# Fitting a nanobody to the CysO-cysteine peptidase

A phenylalanine on a loop of the bacterial CysO-cysteine peptidase was the landmark of this binding site, with all three of a nanobody's complementarity-determining regions (CDRs) gathered around it. All structures and outcomes described here are computed predictions, untested by experiment.

Target: MLRIPDDLYREMVEHGLREFPNEACGLLAGRDGVPVRFFAMRNLDASPVSYRLDPKEQLRVFDLMDEEGWDLLGIFHTHTHSEAYPSETDLRLAFYPDAYYLVMSLSDRERPELRAFRIVDGEVTEEELEIG

Starting nanobody: EVQLQASGGGFVQPGGSLRLSCAASGSTFSLLAMGWFRQAPGKEREFVSAIDTGGSSYSYYADSVKGRFTISRDNSKNTVYLQMNSLRAEDTATYYCAPVANGLGGDDYDYWGQGTQVTVSS

Predicted starting complex, target first:
Amino acid sequence: MLRIPDDLYREMVEHGLREFPNEACGLLAGRDGVPVRFFAMRNLDASPVSYRLDPKEQLRVFDLMDEEGWDLLGIFHTHTHSEAYPSETDLRLAFYPDAYYLVMSLSDRERPELRAFRIVDGEVTEEELEIG
Amino acid sequence: EVQLQASGGGFVQPGGSLRLSCAASGSTFSLLAMGWFRQAPGKEREFVSAIDTGGSSYSYYADSVKGRFTISRDNSKNTVYLQMNSLRAEDTATYYCAPVANGLGGDDYDYWGQGTQVTVSS
Repeated sequence: MLRIPDDLYREMVEHGLREFPNEACGLLAGRDGVPVRFFAMRNLDASPVSYRLDPKEQLRVFDLMDEEGWDLLGIFHTHTHSEAYPSETDLRLAFYPDAYYLVMSLSDRERPELRAFRIVDGEVTEEELEIG
Repeated sequence: EVQLQASGGGFVQPGGSLRLSCAASGSTFSLLAMGWFRQAPGKEREFVSAIDTGGSSYSYYADSVKGRFTISRDNSKNTVYLQMNSLRAEDTATYYCAPVANGLGGDDYDYWGQGTQVTVSS
């Protein structure tokens, strides 16, 4: 189970809406399974159907997490026109088996839907998610 | 800060082999999934292969190289490798390494240096 505080959830929604109609992406830092900070990041693809983190920003964020004693808890992105579920491409590019993959659907921008998954060796397991 | 340096390129005949290395500096290498990318003249940079953290259970390959290329890593040496077998002319490109989160990375990333040139020609 993953519990996301309201303020971090709001940051994710705001980032997704700001980048719409492009997919938004970001990283969620945690400590002992508890979210501590969301890093809204640039989608290098600038695309409504794919996302790609900037490797330079990723390195900077990983260095900061290491300095703070934080772990990579989650990897976030939005789907602008489809359900909150990992695509085939998302599964093939899931290289962090210990992180939650957080997918938010903005197909109804007034009712964002966030779901959490683990992806290990191409196998998807949905994880329980609570907001607040 | 992680610095990445690709090497091991060269000239080879079709059907030959080369082994590329990407040396990293910095303490976070073992926390990073790593990938190889390539760019041929006049083309966009494309994904080649990636490997998860720790060099353990999961690697992924572009269809064009699957079965011919093998990615591996040695965290004790902060190095990721690309073994390229059965090389073809279309593999000619500058090869780059970069971290991968959940995308194909590396497109406009001059930070990784100039890469290493692989030329496959008879």

Numbering is sequential along each chain and follows no antibody scheme. The target presented that phenylalanine, F95, next to Y96. Nearby ran a helix carrying P55, Q58, L59 and F62, followed by the acidic D63 and D66. Every mutation was in the binder, and each variant was made from and compared with the best design so far, called the parent.

## The rim of the interface

After T53->Q and G106->L, the binder was predicted to hold the target about as tightly as the parent did. In CDR2, T53 had rested against the target's Y96, whereas glutamine only grazed Y96 and F95. In CDR3, leucine at 106 remained as peripheral as glycine had been. Neither larger side chain found a firm partner, and the parent was retained.

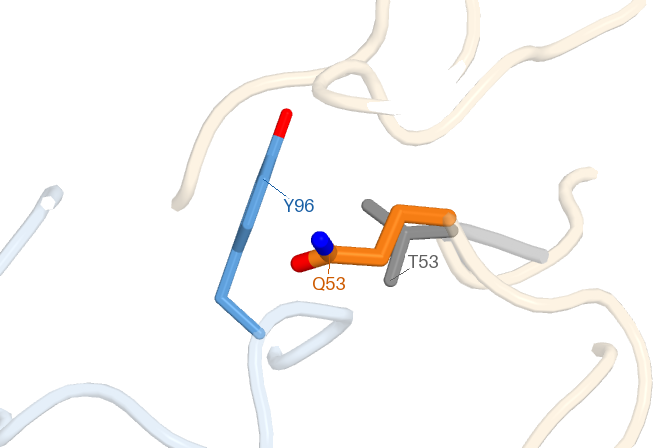
T53->Q near the target's Y96, with the old side chain in gray, the new one in orange and target residues in blue. Here and below, any dashes link polar atoms that lie close in one sampled model; the text counts only contacts that most of the models share.

The variant with T28->S and Y58->D, modelled with the target, appeared to be a weaker binder. T28 in CDR1 had hydrogen-bonded to the target's D63, while Y58 in CDR2 had lain against the target's F95 and D121 and bonded to the backbone of its R92. The variant could not be placed reliably, so its contacts were unknown. Replacing an aromatic ring with a negative charge near D121 was one plausible liability. Neither mutation was kept.

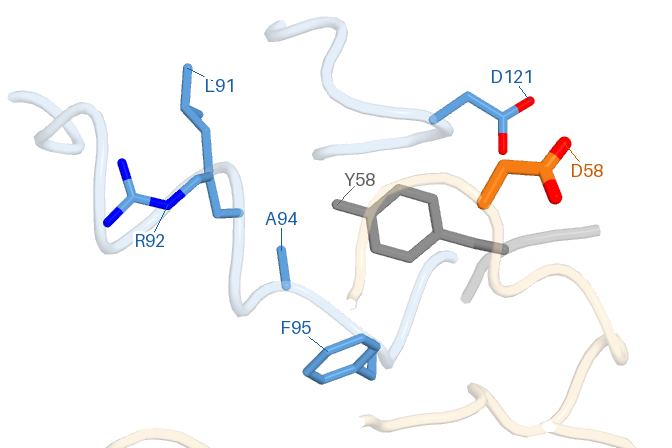
Y58->D laid onto the parent's pose, beside the target's R92, F95 and D121.

The predicted interaction of the variant with L32->I and Y109->F roughly kept the parent's strength. Isoleucine in CDR1 covered the target's L59 and F62 just as leucine had, suggesting that either hydrophobic shape would serve. Position 109 in CDR3 lost its hold on the target's P55, while the binder's D108 gained a salt bridge to the target's K56. The parent stayed in place.

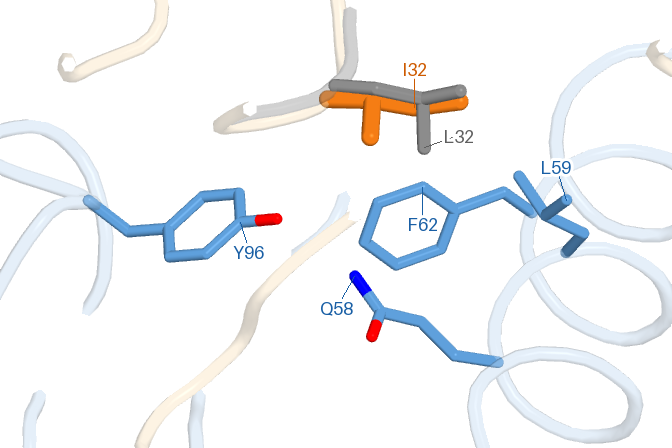
L32->I facing the target's L59 and F62.

## The helix and the pocket beside it

With L31->R and A101->F, predicted binding improved. L31 in CDR1 had met only the target's F62. Arginine preserved that contact and added salt bridges to D66 and D71 and a hydrogen bond to the backbone of W70. Its long aliphatic stem and charged tip suited a surface where an aromatic ring bordered acidic residues.

In CDR3, A101 had touched the target's L53 and made a backbone hydrogen bond to Q58. Phenylalanine instead spread over P55, Q58 and F62 on the helix. Either mutation could have contributed, and both passed into the new parent.

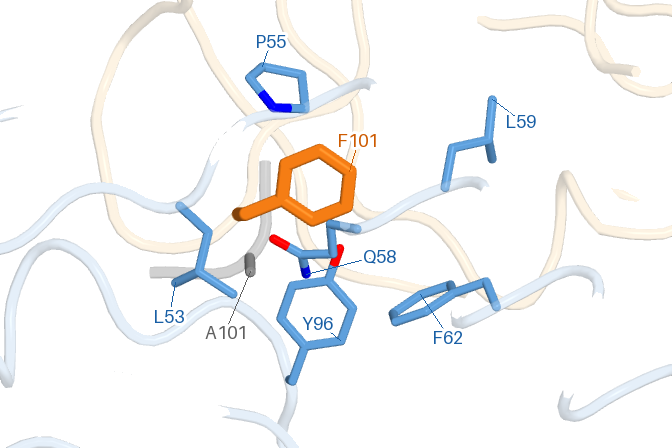
A101->F alongside the target's P55, Q58 and F62.

After S27->T and N102->I, the binder was expected to grip the target more tightly than the parent did. N102 in CDR3 had touched the target's Y51 and L53. Isoleucine also reached Q58, I75 and Y96, and its backbone formed hydrogen bonds with Q58 and the L53 backbone. A branched hydrocarbon seemed a better match than an amide for this largely hydrophobic pocket.

In CDR1, position 27 gave up a hydrogen bond to the target's D66, but the neighboring T28 gained one. R31 lost its bridge to the target's D71. The pocket offered the likelier explanation for the gain, and both mutations were carried forward.

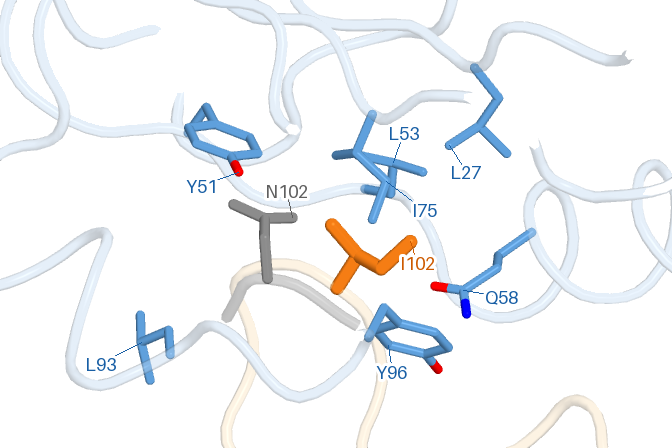
N102->I among the target's Y51, L53, Q58, I75 and Y96.

## The aromatic loop and the acidic patch

Modelled in complex, the variant with T53->D and Y111->R seemed to bind more weakly. The parent's T53 had touched the target's Y96 and shared a backbone hydrogen bond with F95. Aspartate lost these contacts and sat close to the target's D98, where like charges would repel. In CDR3, Y111 had covered the target's L59, but arginine found no lasting partner. Both changes may have been costly, and the variant was set aside.

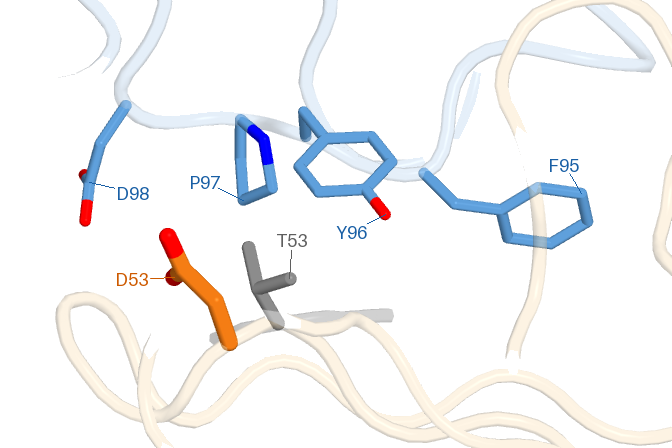
T53->D beside the target's F95, Y96 and D98.

The computed interaction of the variant with R31->S and I102->G lost a great deal of strength against the parent. Serine still touched the target's F62 but no longer engaged M65, D66 or W70. Glycine left the pocket empty and lost the backbone bonds that I102 had made, and the binder shifted on the target. Stripping both positions probably removed anchors for CDR1 and CDR3 at once. The parent was unchanged.

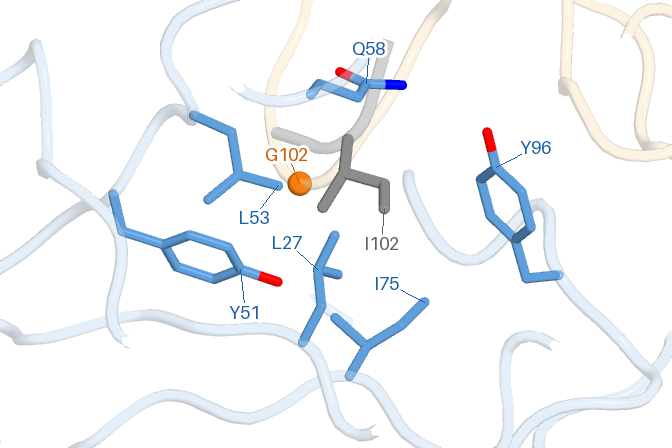
I102->G amid the target's Y51, L53, Q58, I75 and Y96.

For R31->H and G103->T, predicted binding worsened. Histidine touched the target's F62 and D66 and bonded to the D66 backbone, but, being shorter and mostly uncharged, did not reproduce arginine's salt bridge or its bond to W70. In CDR3, G103 had only skimmed the surface, whereas threonine met the target's Y51 and R52 and bonded to the backbone of its L53. Those additions evidently did not offset the losses, and the variant was dropped.

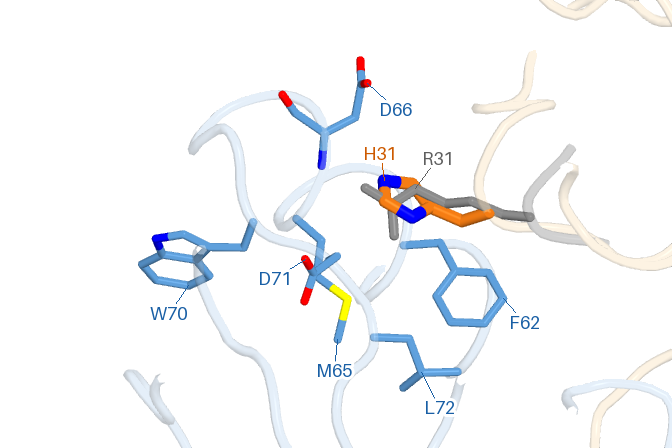
R31->H near the target's F62, D66 and W70.

After R31->S and F101->L, the binder was predicted to hold the target far more loosely than the parent did. Arginine's polar network disappeared, and serine merely brushed the target's F62 and Y96. Leucine at 101 still met the target's P55 and Q58 but missed L59, which phenylalanine had covered in this parent. Because R31->S accompanied it, the cost of leucine alone was unknown. Neither mutation was retained.

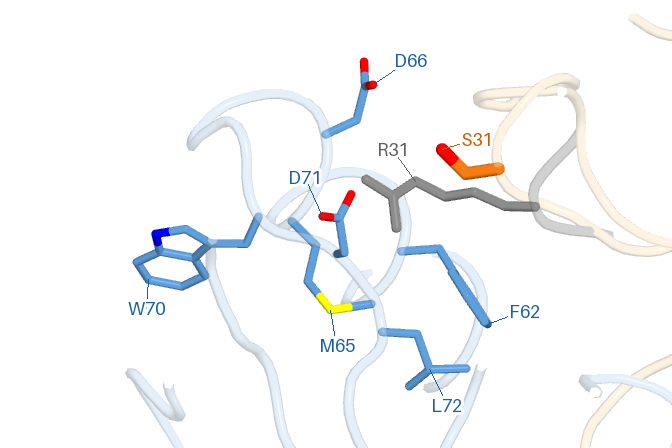
R31->S opposite the target's F62, M65, D66 and W70.

## CDR1 along the helix

The variant with T28->F and D110->E looked like a weaker binder in the model. T28 had offered its hydroxyl to the target's D66. Phenylalanine could make no such bond and lay against L59 and D63 instead. Glutamate at 110 in CDR3 reached the target's K56, forming a salt bridge that aspartate had not. An exposed ion pair often adds little, and this one apparently could not compensate. The parent was kept.

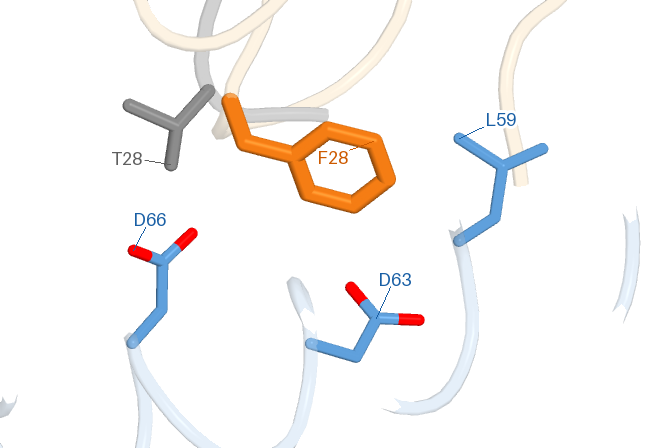
T28->F beside the target's L59, D63 and D66.

The modelled interaction of the variant with R31->V and L32->T fell far below the parent's in strength. Both new side chains touched only the target's F62. Valine lacked arginine's reach and charge, and threonine lost leucine's contact with L59. Since isoleucine had been tolerated at 32, that position probably needed hydrophobic bulk more than one exact shape, although its share of the loss was uncertain. The variant was discarded.

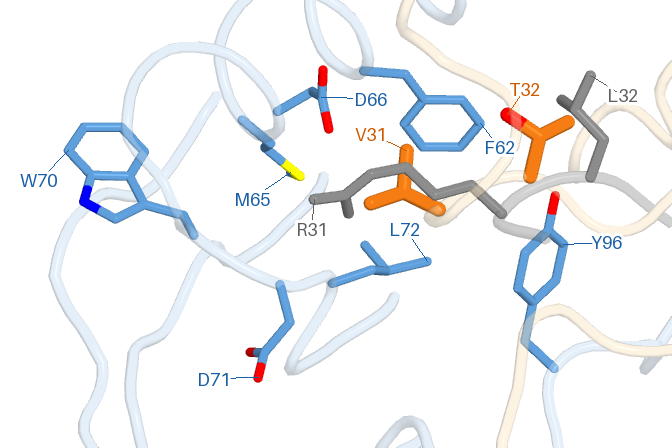
R31->V and L32->T near the target's F62, M65 and D66.

With T28->Y and G103->V, predicted binding became much worse. Tyrosine bonded to the target's D63 where threonine had bonded to D66, and valine pressed against the target's Y51. Meanwhile R31 lost its packing on the target's F62 and D66, and I102 lost its backbone bond to the target's L53. The added bulk may have displaced these neighboring anchors, so that each mutation's own contacts told only part of the story. The parent stood.

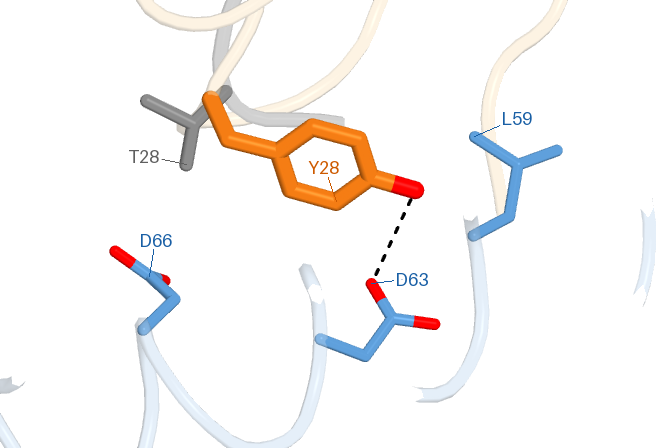
T28->Y alongside the target's L59, D63 and D66.

## Around F95 and the flanking charges

After A33->W and V100->M, the binder was expected to hold on much more loosely than the parent did. A33 in CDR1 had fitted against the target's F95 and Y96. Tryptophan also touched P97 and bonded to the F95 backbone, while methionine in CDR3 reproduced valine's contacts with F95 and Y96. Elsewhere, the binder's D52 came away from F95 and P97, and R31 lost its bond to the target's W70. Crowding was a possible cause, but the contacts did not fully explain so large a decline. Neither mutation was adopted.

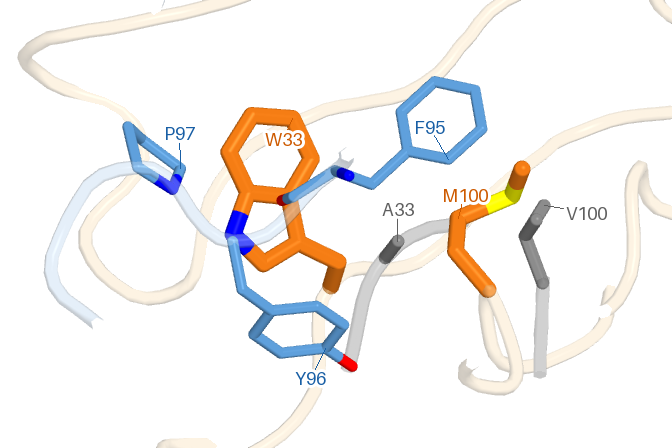
A33->W and V100->M against the target's F95, Y96 and P97.

The variant with R31->N and D108->Y, modelled on the target, was apparently a weaker binder. Asparagine touched the target's F62 and hydrogen-bonded to D66, but supplied no charge and did not reach M65 or W70. Tyrosine at 108 in CDR3 rested on the target's P55 as aspartate had. A neutral hydrogen bond thus seemed a poor substitute for arginine's network, and the parent remained.

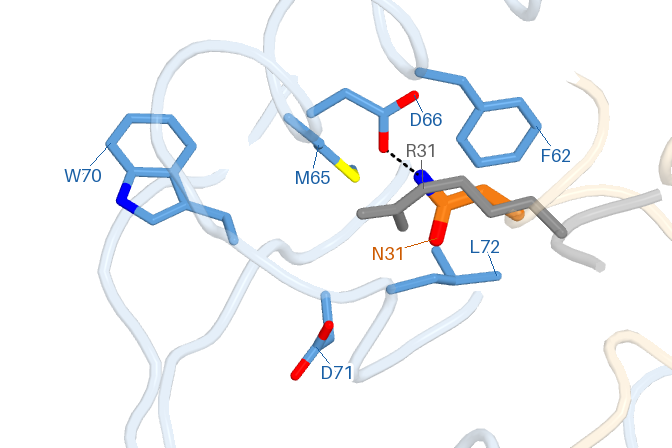
R31->N facing the target's F62, D66 and W70.

The predicted interaction of the variant with T53->A and L104->S gained strength over the parent. Alanine kept threonine's backbone bond to the target's F95 and its contact with Y96, so the hydroxyl appeared dispensable. In CDR3, serine largely released the target's R52, which L104 had touched. The binder's G55 gained a backbone hydrogen bond to the target's D98, its Y58 and Y60 met V120 and D121 respectively, and its D52 no longer sat close to the like-charged D121. Smaller side chains may have let CDR2 settle more favorably, though neither mutation was tested alone. Both entered the new parent.

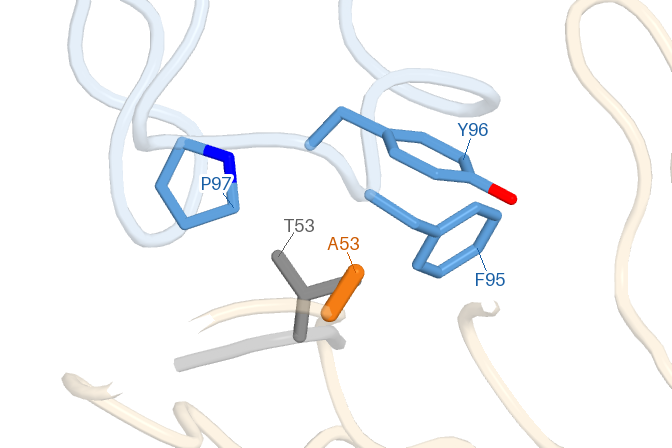
T53->A next to the target's F95, Y96 and P97.

For R31->V and D107->E, predicted binding declined. Valine again retained only the contact with the target's F62. D107 in CDR3 had formed a salt bridge with the target's R52, which glutamate failed to maintain despite carrying the same charge. The binder's V100 also lost its backbone bond to the target's Y96. Losing ion pairs on both flanks was the probable cause, and the variant was set aside.

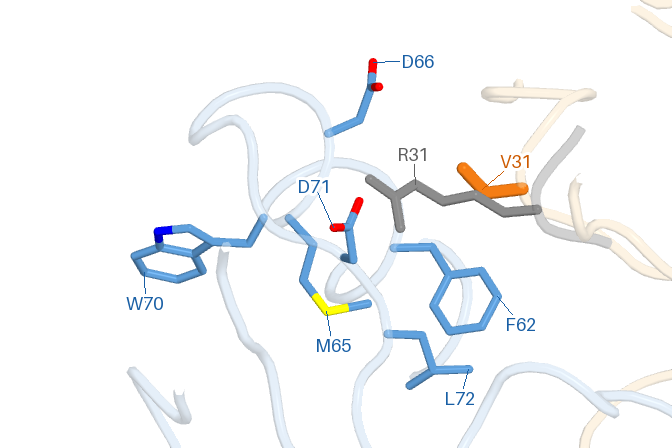
R31->V beside the target's F62, M65, D66 and W70.

## What the site favored

The best design carried S27->T, L31->R, T53->A, A101->F, N102->I and L104->S. Its interface was modelled with confidence, and it was predicted to bind far better than the starting nanobody.

Final nanobody: EVQLQASGGGFVQPGGSLRLSCAASGTTFSRLAMGWFRQAPGKEREFVSAIDAGGSSYSYYADSVKGRFTISRDNSKNTVYLQMNSLRAEDTATYYCAPVFIGSGGDDYDYWGQGTQVTVSS

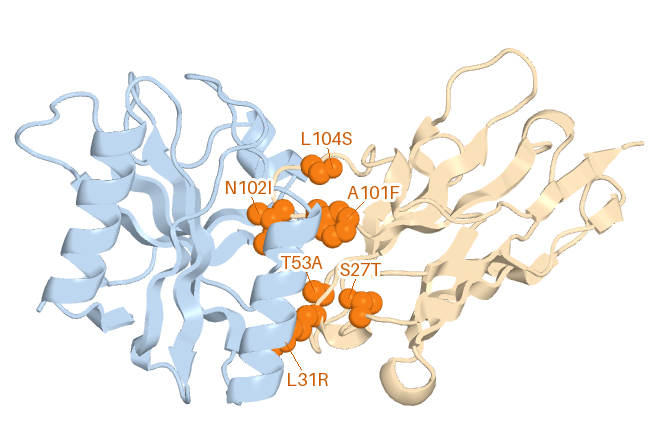
The final complex, with the target in pale blue, the binder in pale orange and the side chains that differ from the start as orange spheres.

The predictions favored arginine at binder position 31, lying across the target's F62 and M65 to reach D66 and the W70 backbone. Every variant that replaced it fared worse, although each carried another mutation too. They also favored hydrophobic cover for the helix, from leucine or isoleucine at 32 and phenylalanine at 101, together with isoleucine at 102 to fill the pocket lined by the target's L53, I75 and Y96.

Around the target's F95 and Y96, the models preferred compact residues at binder positions 33, 53 and 100, whose backbones supplied hydrogen bonds. Tyrosines at 58 and 60 bordered the target's D121, and aspartates at 107 and 108 paired with its R52. The changes to avoid, judging from these paired mutations, were an acid near the target's D98, an aromatic ring at binder position 28, a branched side chain in place of G103, and extra bulk against F95.